# A Minibinder for Hemolysin-Coregulated Protein

Our binder covers an exposed strand edge of hemolysin-coregulated protein, the largely hydrophobic sheet surface beside it, and the surrounding loops.

Here is the target: MQANTYLKYGDIKGETTAKDYEGMITLLSVDWGVGREITSFTGTAQDREASSTRLHDMTITKLQDKASTYLFKEATIGKGTDIQFYVTRQGDKVEEILKLELTDAMIANFNVVVNDDRPTETITISYTEMVMTVTPTDDDNNLEPKVVWGYSGVTGQKK

And here is the 84-residue starting binder: GNGDGDENKIVIKIKKDKKGKLTTEVILPEKFKTKKLMEYVAKAKELAKDPKNLERVLATVLKLAENIPEDKPFDLNIHIDVLQ

Predicted starting complex, target first:
Amino acid sequence: MQANTYLKYGDIKGETTAKDYEGMITLLSVDWGVGREITSFTGTAQDREASSTRLHDMTITKLQDKASTYLFKEATIGKGTDIQFYVTRQGDKVEEILKLELTDAMIANFNVVVNDDRPTETITISYTEMVMTVTPTDDDNNLEPKVVWGYSGVTGQKK
Amino acid sequence: GNGDGDENKIVIKIKKDKKGKLTTEVILPEKFKTKKLMEYVAKAKELAKDPKNLERVLATVLKLAENIPEDKPFDLNIHIDVLQ
């Protein structure tokens, strides 16, 4: 199996051996989102501007690894910390194509399913700010300029 | 049949199955079915036919997300599931 999604959770060490990502936590899936409500105060067109932004909790899945017990501890007594997610591709070297930076992350849920195989863990993470950086490619697999998209749940502003 | 579960909810799922095949599912409410967003949907689905295009699918999906109209309420969920 070859993984191309990694998590850096503060100083917690996982089992990733890919260059530039050594010791990070290998993920199976990541799920995130943002919502925006438009409200009307006076019934004018200007009242249709956004009045709030919700950052959805991030949900990840991973196979049990050496990070699992430390992440479980974080879910019980941890304080907020900054974390980063990376999606990479294999070229001549490992290249980053997506980066998510979460501010003041806290684990809200930690669930484990045990079956015939290695346990699968589902972890829900809350955070106050998210910055998404995408590095797209052109038709020749060359990296193109980065696209940055960010929100702060505290300020309700696009970054 | 796609019911109207939530008129503001945009769901984008990118999955790589055990055989290494990519699939891209996009649920786009009627008010977001613009020419531009539908073009990104079509591009992502075409690219997903070849698993080597994972990064292009991701980039296309994120460009779709960047182009969601800011003057309308929305609820965007992005799910990336890469099996090992």
């Amino acid at each position: 199996m070859q993984a191309n999604t990694y998590l850096k959770y503060g100083d917690i060490k996982g089992e990733t051996t890919a260059k530039d990502y050594e010791g990070m936590i290998t993920l199976l899936s990541v799920d995130w989102g943002v919502g925006r409500e438009i409200t009307s105060f006076t019934g004018t067109a200007q009242d249709r501007e956004a009045s709030s932004t919700r950052l959805h909790d991030m949900t990840i899945t991973k196979l049990q690894d050496k990070a699992s017990t430390y992440l479980f501890k974080e879910a019980t007594i941890g304080k907020g910390t900054d974390i980063q997610f990376y999606v990479t591709r294999q070229g001549d070297k490992v290249e980053e194509i997506l980066k998510l930076e979460l501010t003041d992350a806290m684990i809200a849920n930690f669930n484990v399913v045990v079956n015939d195989d290695r346990p699968t863990e589902t972890i829900t993470i809350s955070y106050t700010e998210m910055v998404m950086t995408v590095t797209p490619t052109d038709d020749d697999n060359n990296l193109e300029p980065k696209v940055v998209w960010g929100y702060s749940g505290v300020t309700g502003q696009k970054k | 049949g796609n019911g109207d579960g939530d008129e503001n909810k945009i769901v984008i799922k990118i999955k790589k199955d055990k055989k290494g095949k990519l699939t891209t599912e996009v649920i786009l409410p009627e008010k977001f079915k613009t020419k531009k967003l539908m073009e990104y949907v079509a591009k992502a689905k075409e690219l997903a036919k070849d698993p080597k295009n994972l990064e292009r699918v991701l980039a296309t999906v994120l460009k779709l997300a960047e182009n969601i109209p800011e003057d309308k309420p929305f609820d965007l969920n992005i799910h990336i599931d890469v099996l090992q």

Every verdict on binding comes from a prediction about the interface, and the structures too are computed, not measured. Each mutant is made from the best design so far, and mutations are always in the binder.

## The pairing strand and the third helix

We begin with isoleucine in place of Asn77 and phenylalanine in place of Leu83, a change predicted to be affinity-neutral. Both sit in the third strand, which pairs with the target's edge. Ile77 reaches the target's His56, while Phe83 only grazes the surface.

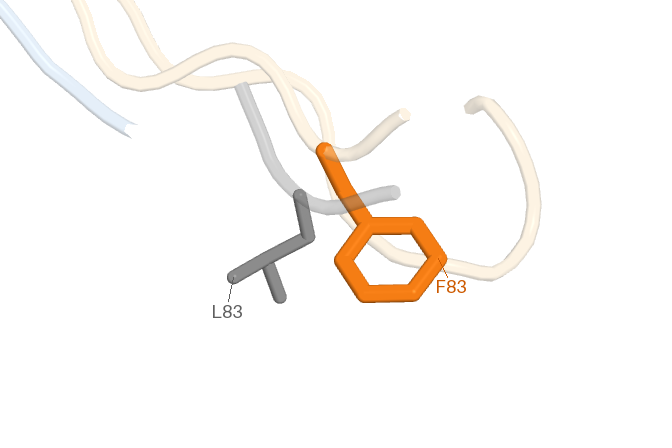
Phenylalanine (orange) replaces Leu83 (gray), with no target residue, otherwise blue, near enough to draw. Only one of the repeated predictions is pictured each time, with dashes for its possible hydrogen bonds; some don't hold up in repeat predictions, and the text doesn't count them.

For threonine in place of Leu62, the computed result is parity. This third-helix position keeps the target's Met132 and trades its Leu98 and Val134 for Val147, apparently an even exchange.

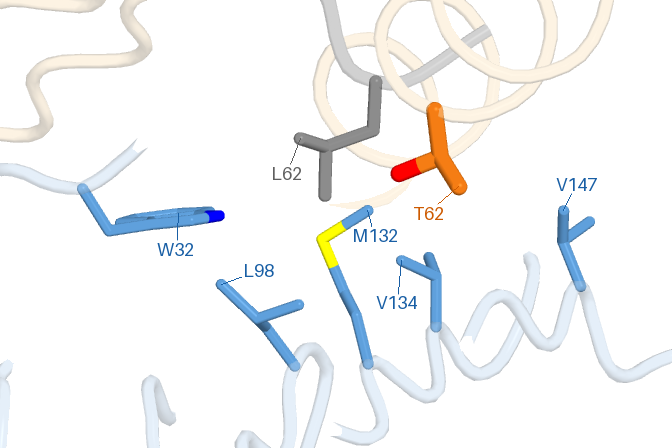
Threonine replaces Leu62 near target Leu98, Met132, Val134 and Val147.

Lysine in place of Arg56, together with threonine in place of Leu62, shows unchanged predicted binding. The arginine's hydrogen bond to the backbone of target Asp139 disappears, though small contacts form elsewhere.

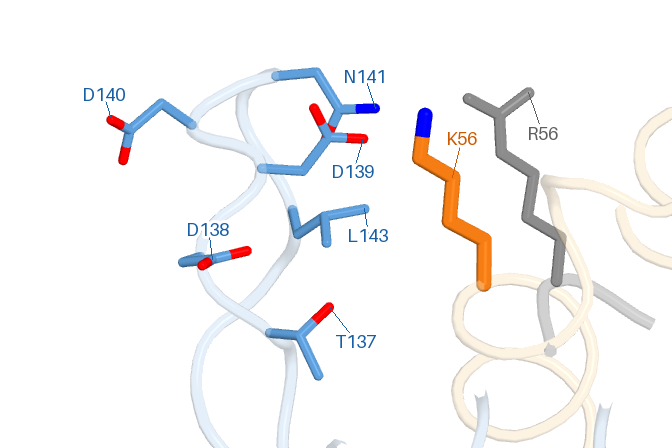
Lysine replaces Arg56 near target Asp138 and Asp139.

Combining lysine in place of Arg56 with tyrosine in place of Phe74 seems to leave modelled affinity intact. Here lysine forms a salt bridge with target Asp139. Tyrosine, on the pairing strand, loses the target's Val34 but holds its Arg36.

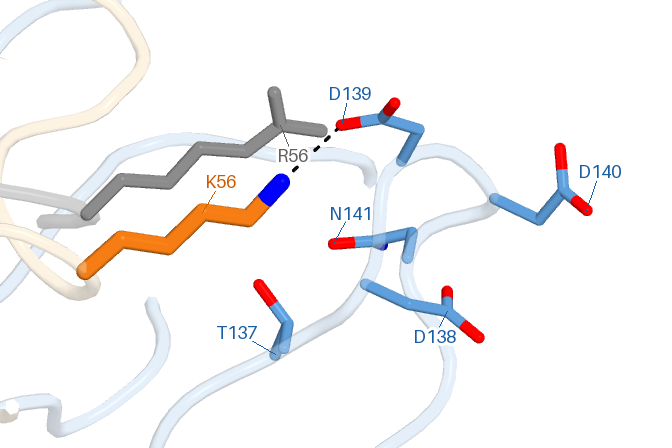
Lysine replaces Arg56 beside target Thr137 through Asn141.

Next to the starting design, the mutant with threonine in place of Ile80 and proline in place of Asp81 is predicted to bind worse. No reliable pose emerges. Ile80 ordinarily pairs with target Val30 and rests against target Trp32; threonine may weaken that packing, and proline may distort the strand.

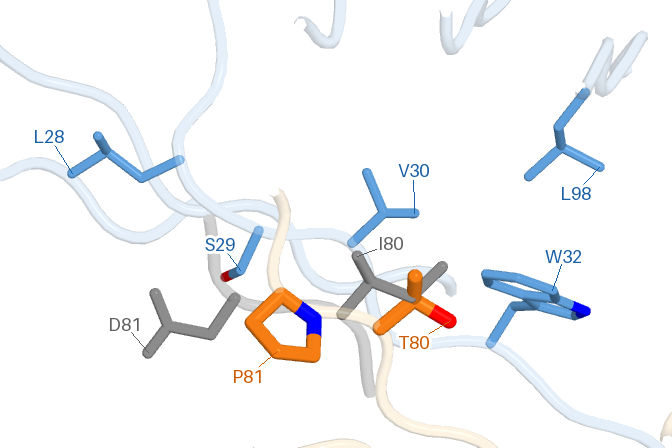
Threonine and proline replace Ile80 and Asp81 near target Ser29, Val30 and Trp32.

Tyrosine in place of Ile78, with valine in place of Gln84, is a predicted affinity-reducing change. The binder cannot be placed with confidence. Ile78 lies against target Trp32, where a bulky ring may not fit, although the terminal mutation could contribute.

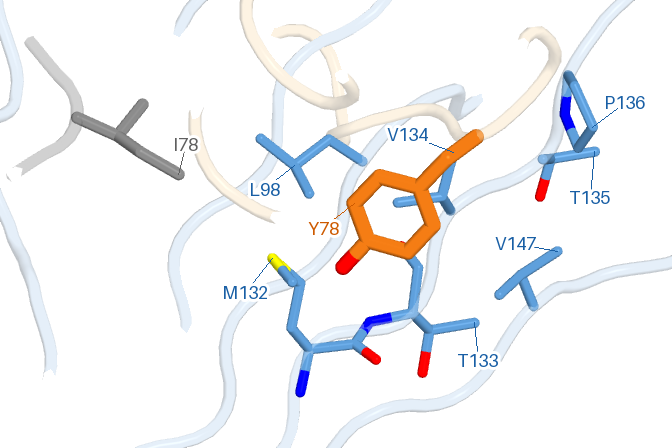
Tyrosine replaces Ile78, overlaid on the earlier pose near target Leu98, Met132 and Val134.

With threonine in place of Leu58, computed binding comes out level. This helix position gives up the target's Val87 and Ile97 for its Val134, while the binder's Leu54 picks up Ile97, perhaps compensating.

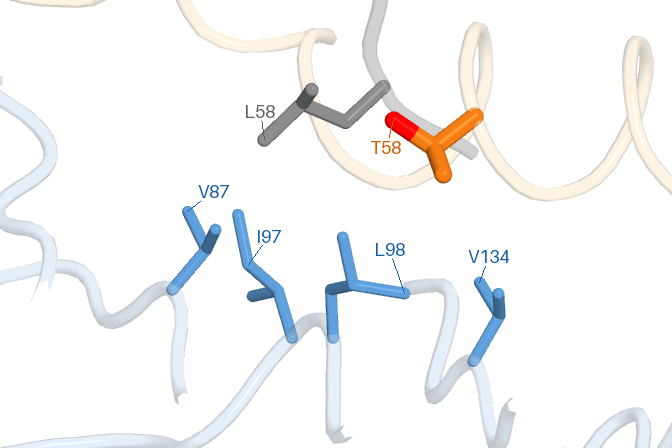
Threonine replaces Leu58 near target Val87, Ile97 and Val134.

The mutant with lysine in place of Glu70 and methionine in place of Asn77 shows about the same predicted binding. A binder loop loses its salt bridge to target Lys158, while methionine settles against target Trp32 and His56. The effects may cancel, or both may be small.

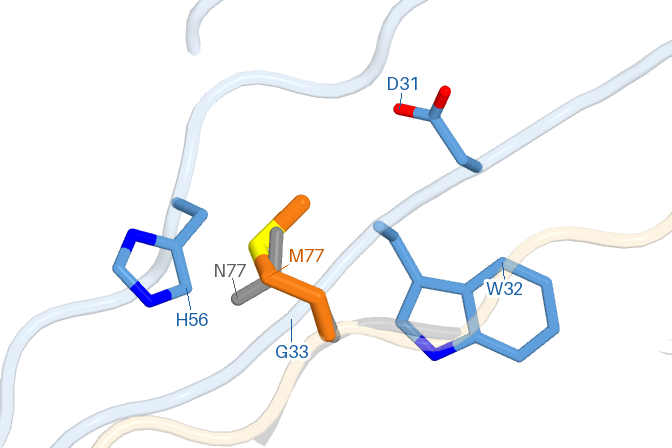
Methionine replaces Asn77 near target Trp32 and His56.

Glycine in place of Asn77, with arginine in place of Ile78, seems to diminish modelled affinity. Without a trustworthy pose, we can only infer that glycine loosens the strand, or that a charge suits the hydrophobic surface around target Trp32 poorly.

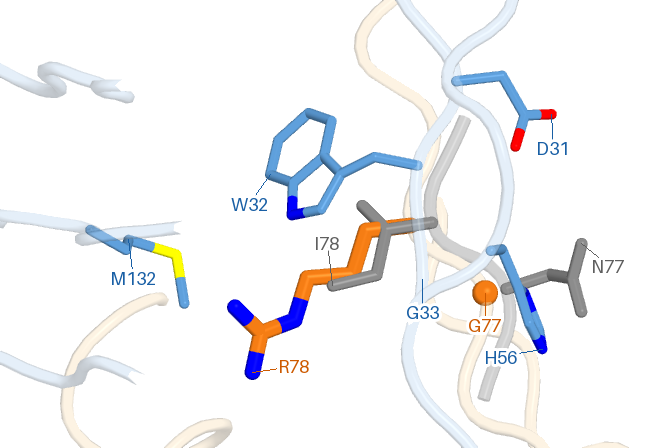
Glycine and arginine replace Asn77 and Ile78 near target Trp32 and Met132.

Compared with the start, the mutant carrying only arginine in place of Asn77 is expected to bind equally well. Like isoleucine and methionine, it reaches target His56 without evident benefit. The start remains the best design so far.

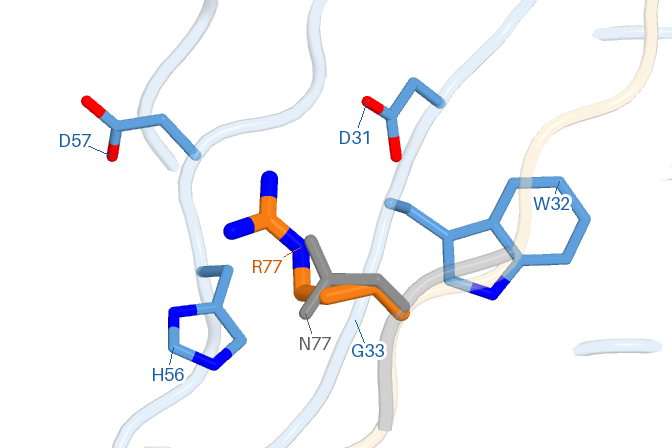
Arginine replaces Asn77 near target Asp31 and His56.

## The target's amino terminus and loops

Leucine in place of Lys16 is predicted to be affinity-enhancing. In the binder's first strand, lysine has no stable partner, whereas leucine meets target Ala3, plausibly a better match for a nonpolar side chain. The binder's Lys52 also gains a backbone hydrogen bond to target Arg89. We carry Leu16 forward.

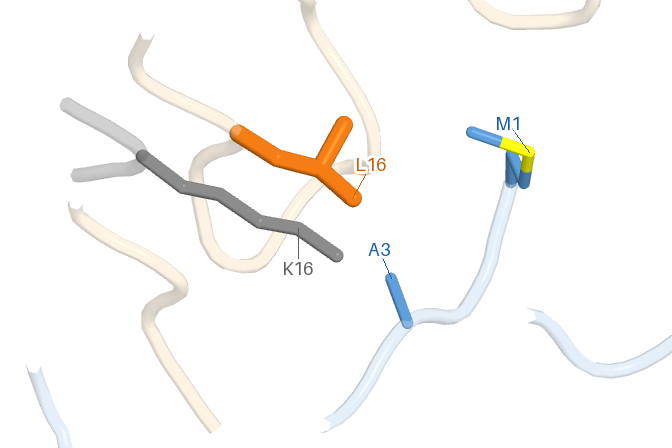
Leucine replaces Lys16 near target Met1 and Ala3.

For aspartate in place of Glu55 and threonine in place of Leu62, the computed result is a large gain over the best design so far. Aspartate keeps the salt bridge to target Arg89 and the hydrogen bond to target Thr137, adding packing against the former and a bond to the latter's backbone. Thr62 loses target Val134. Its earlier neutrality suggests that the shorter acid matters, but aspartate is never tested alone. We keep both.

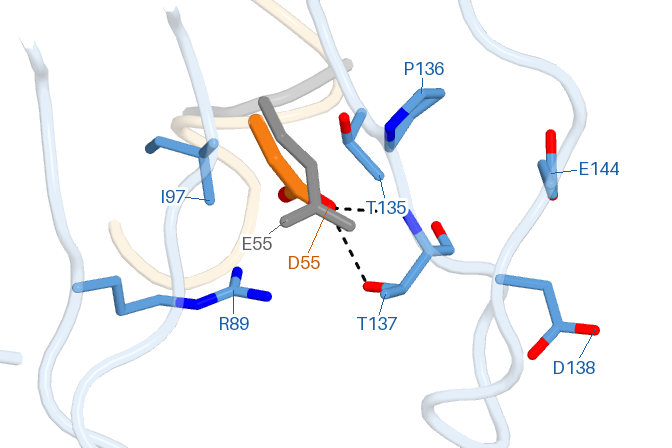
Aspartate replaces Glu55 near target Arg89, Pro136 and Thr137.

Glutamate in place of Lys52, with lysine in place of Arg56, shows unchanged binding in the prediction. Glu52 retains the backbone bond to target Arg89 and touches target Met1. Lys56 lacks the salt bridge to target Asp139, which appears dispensable here.

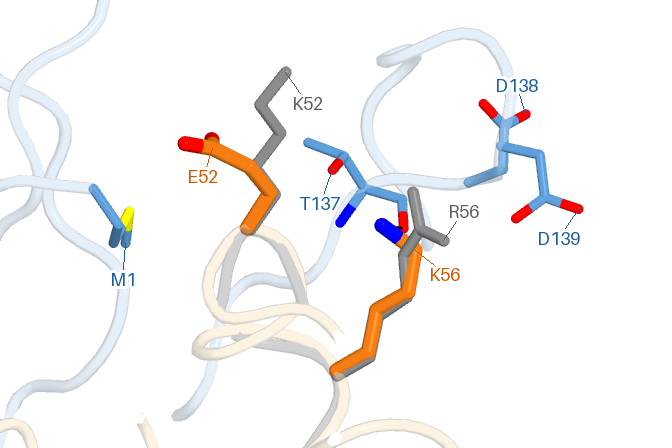
Glutamate and lysine replace Lys52 and Arg56 near target Met1, Asp138 and Asp139.

## The ends of the pairing strand and their neighbours

Isoleucine in place of Phe74, with methionine in place of Gln84, seems to diminish predicted affinity sharply. Met84 gains target Asn4, but Ile74 loses target Val34, and the binder's Asn77 loses hydrogen bonds to target Asp31 and Trp32. Since tyrosine also loses Val34 without penalty, the missing aromatic ring is a likelier cause, though neither mutation is isolated.

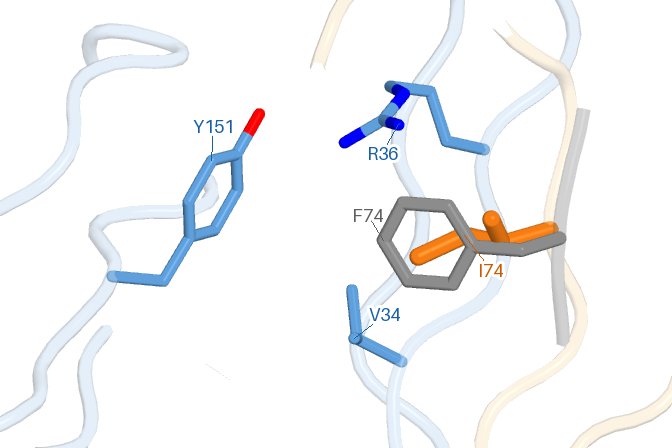
Isoleucine replaces Phe74 near target Val34, Arg36 and Tyr151.

Next to the best design so far, the mutant with proline in place of Arg56 and lysine in place of Leu76 is predicted to bind far worse. Its pose is uncertain. Proline may disturb the helix, and lysine brings a charge to where leucine nestles against target Val34 and Trp149.

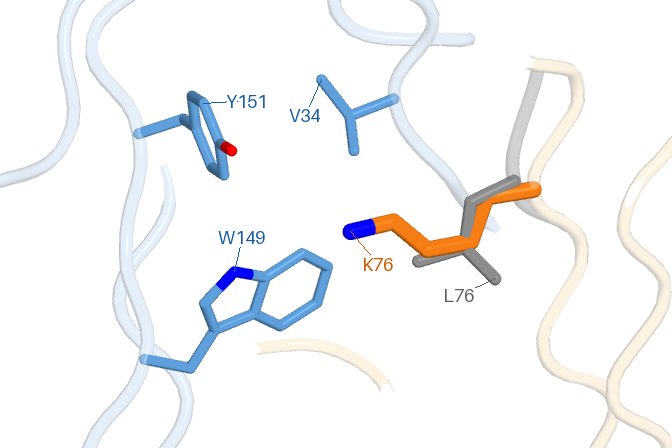
Lysine replaces Leu76, overlaid on the earlier pose near target Val34, Trp149 and Tyr151.

Glutamine in place of Glu70, with histidine in place of Gln84, is computed to be affinity-neutral. Position 70 loses its bonds to target Arg36, Tyr151 and Lys158, and histidine only brushes the target. The contacts do not explain this tolerance.

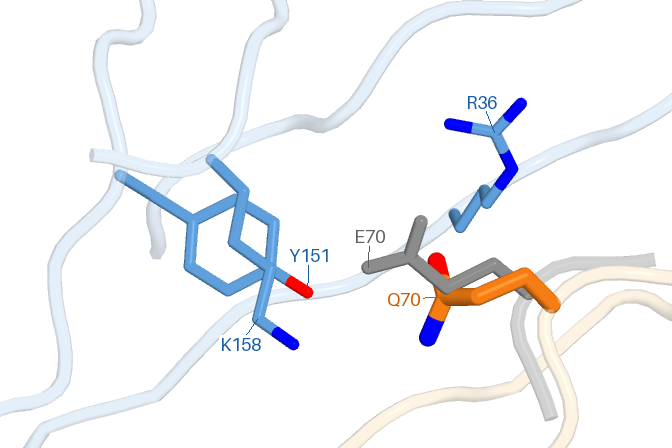
Glutamine replaces Glu70 near target Arg36, Tyr151 and Lys158.

For methionine in place of Leu16, the predicted result is a tie. Leucine now leans on target Met1, and methionine on target Ala3, so either nonpolar side chain seems to serve. Leucine stays.

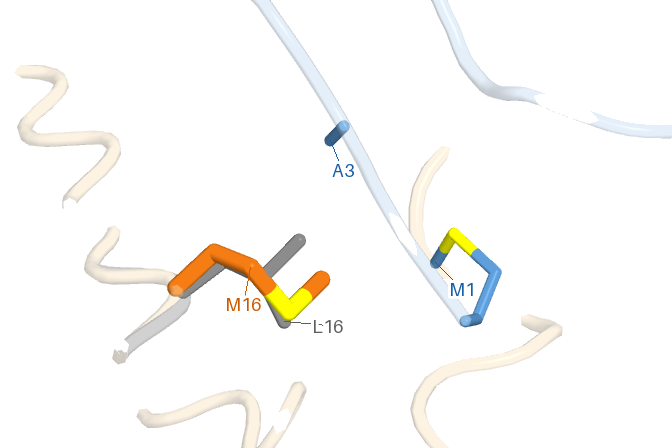
Methionine replaces Leu16 near target Met1 and Ala3.

The mutant with glutamate in place of Asp81 and isoleucine in place of Val82 shows better predicted binding. Glu81 still touches target Ser29. Ile82 keeps the target's Ala3, Thr5 and Leu28 but loses its Asn4, and the binder's Gln84 gains a hydrogen bond to the backbone of target Ala3. The strand's end may sit better, though we cannot credit either mutation alone. We keep both.

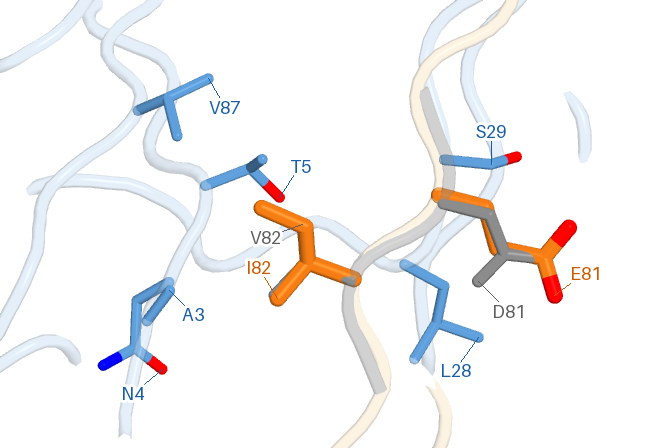
Glutamate and isoleucine replace Asp81 and Val82 near target Ala3, Thr5 and Ser29.

## The whole interface

The best design overall carries Leu16, Asp55, Thr62, Glu81 and Ile82, and is predicted to bind far better than the start.

Here is its sequence: GNGDGDENKIVIKIKLDKKGKLTTEVILPEKFKTKKLMEYVAKAKELAKDPKNLDRVLATVTKLAENIPEDKPFDLNIHIEILQ

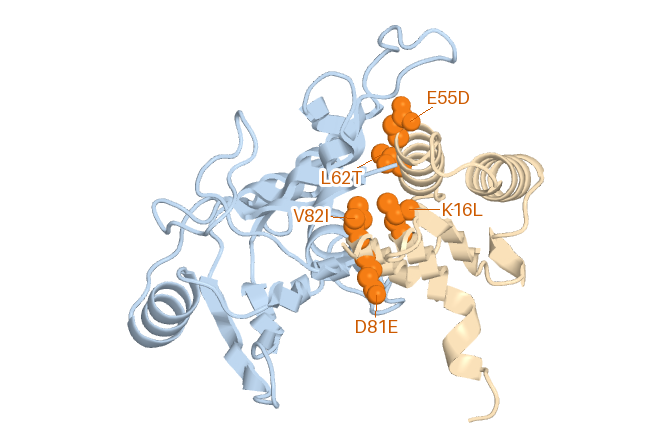
The final complex shows the target in pale blue, the binder in pale orange and mutated side chains as orange spheres.

So what does this target want? The predictions favor a binder strand whose positions 74, 76, 78, 80 and 82 pair with the target's edge, with an aromatic ring at 74 and aliphatic side chains at the others. They favor Glu81 together with Ile82, and a nonpolar residue at 16 facing the target's amino terminus. On the helix, they favor a short acid at 55, linking target Arg89 and Thr137, in company with threonine at 62.

Binder positions 56, 58, 70 and 77 tolerate some variety. What the predictions disfavor, always on the evidence of paired mutations, is proline in the helix, proline or glycine in the pairing strand, loss of the ring at 74, and charged, polar or oversized side chains in the hydrophobic row of 76, 78 and 80.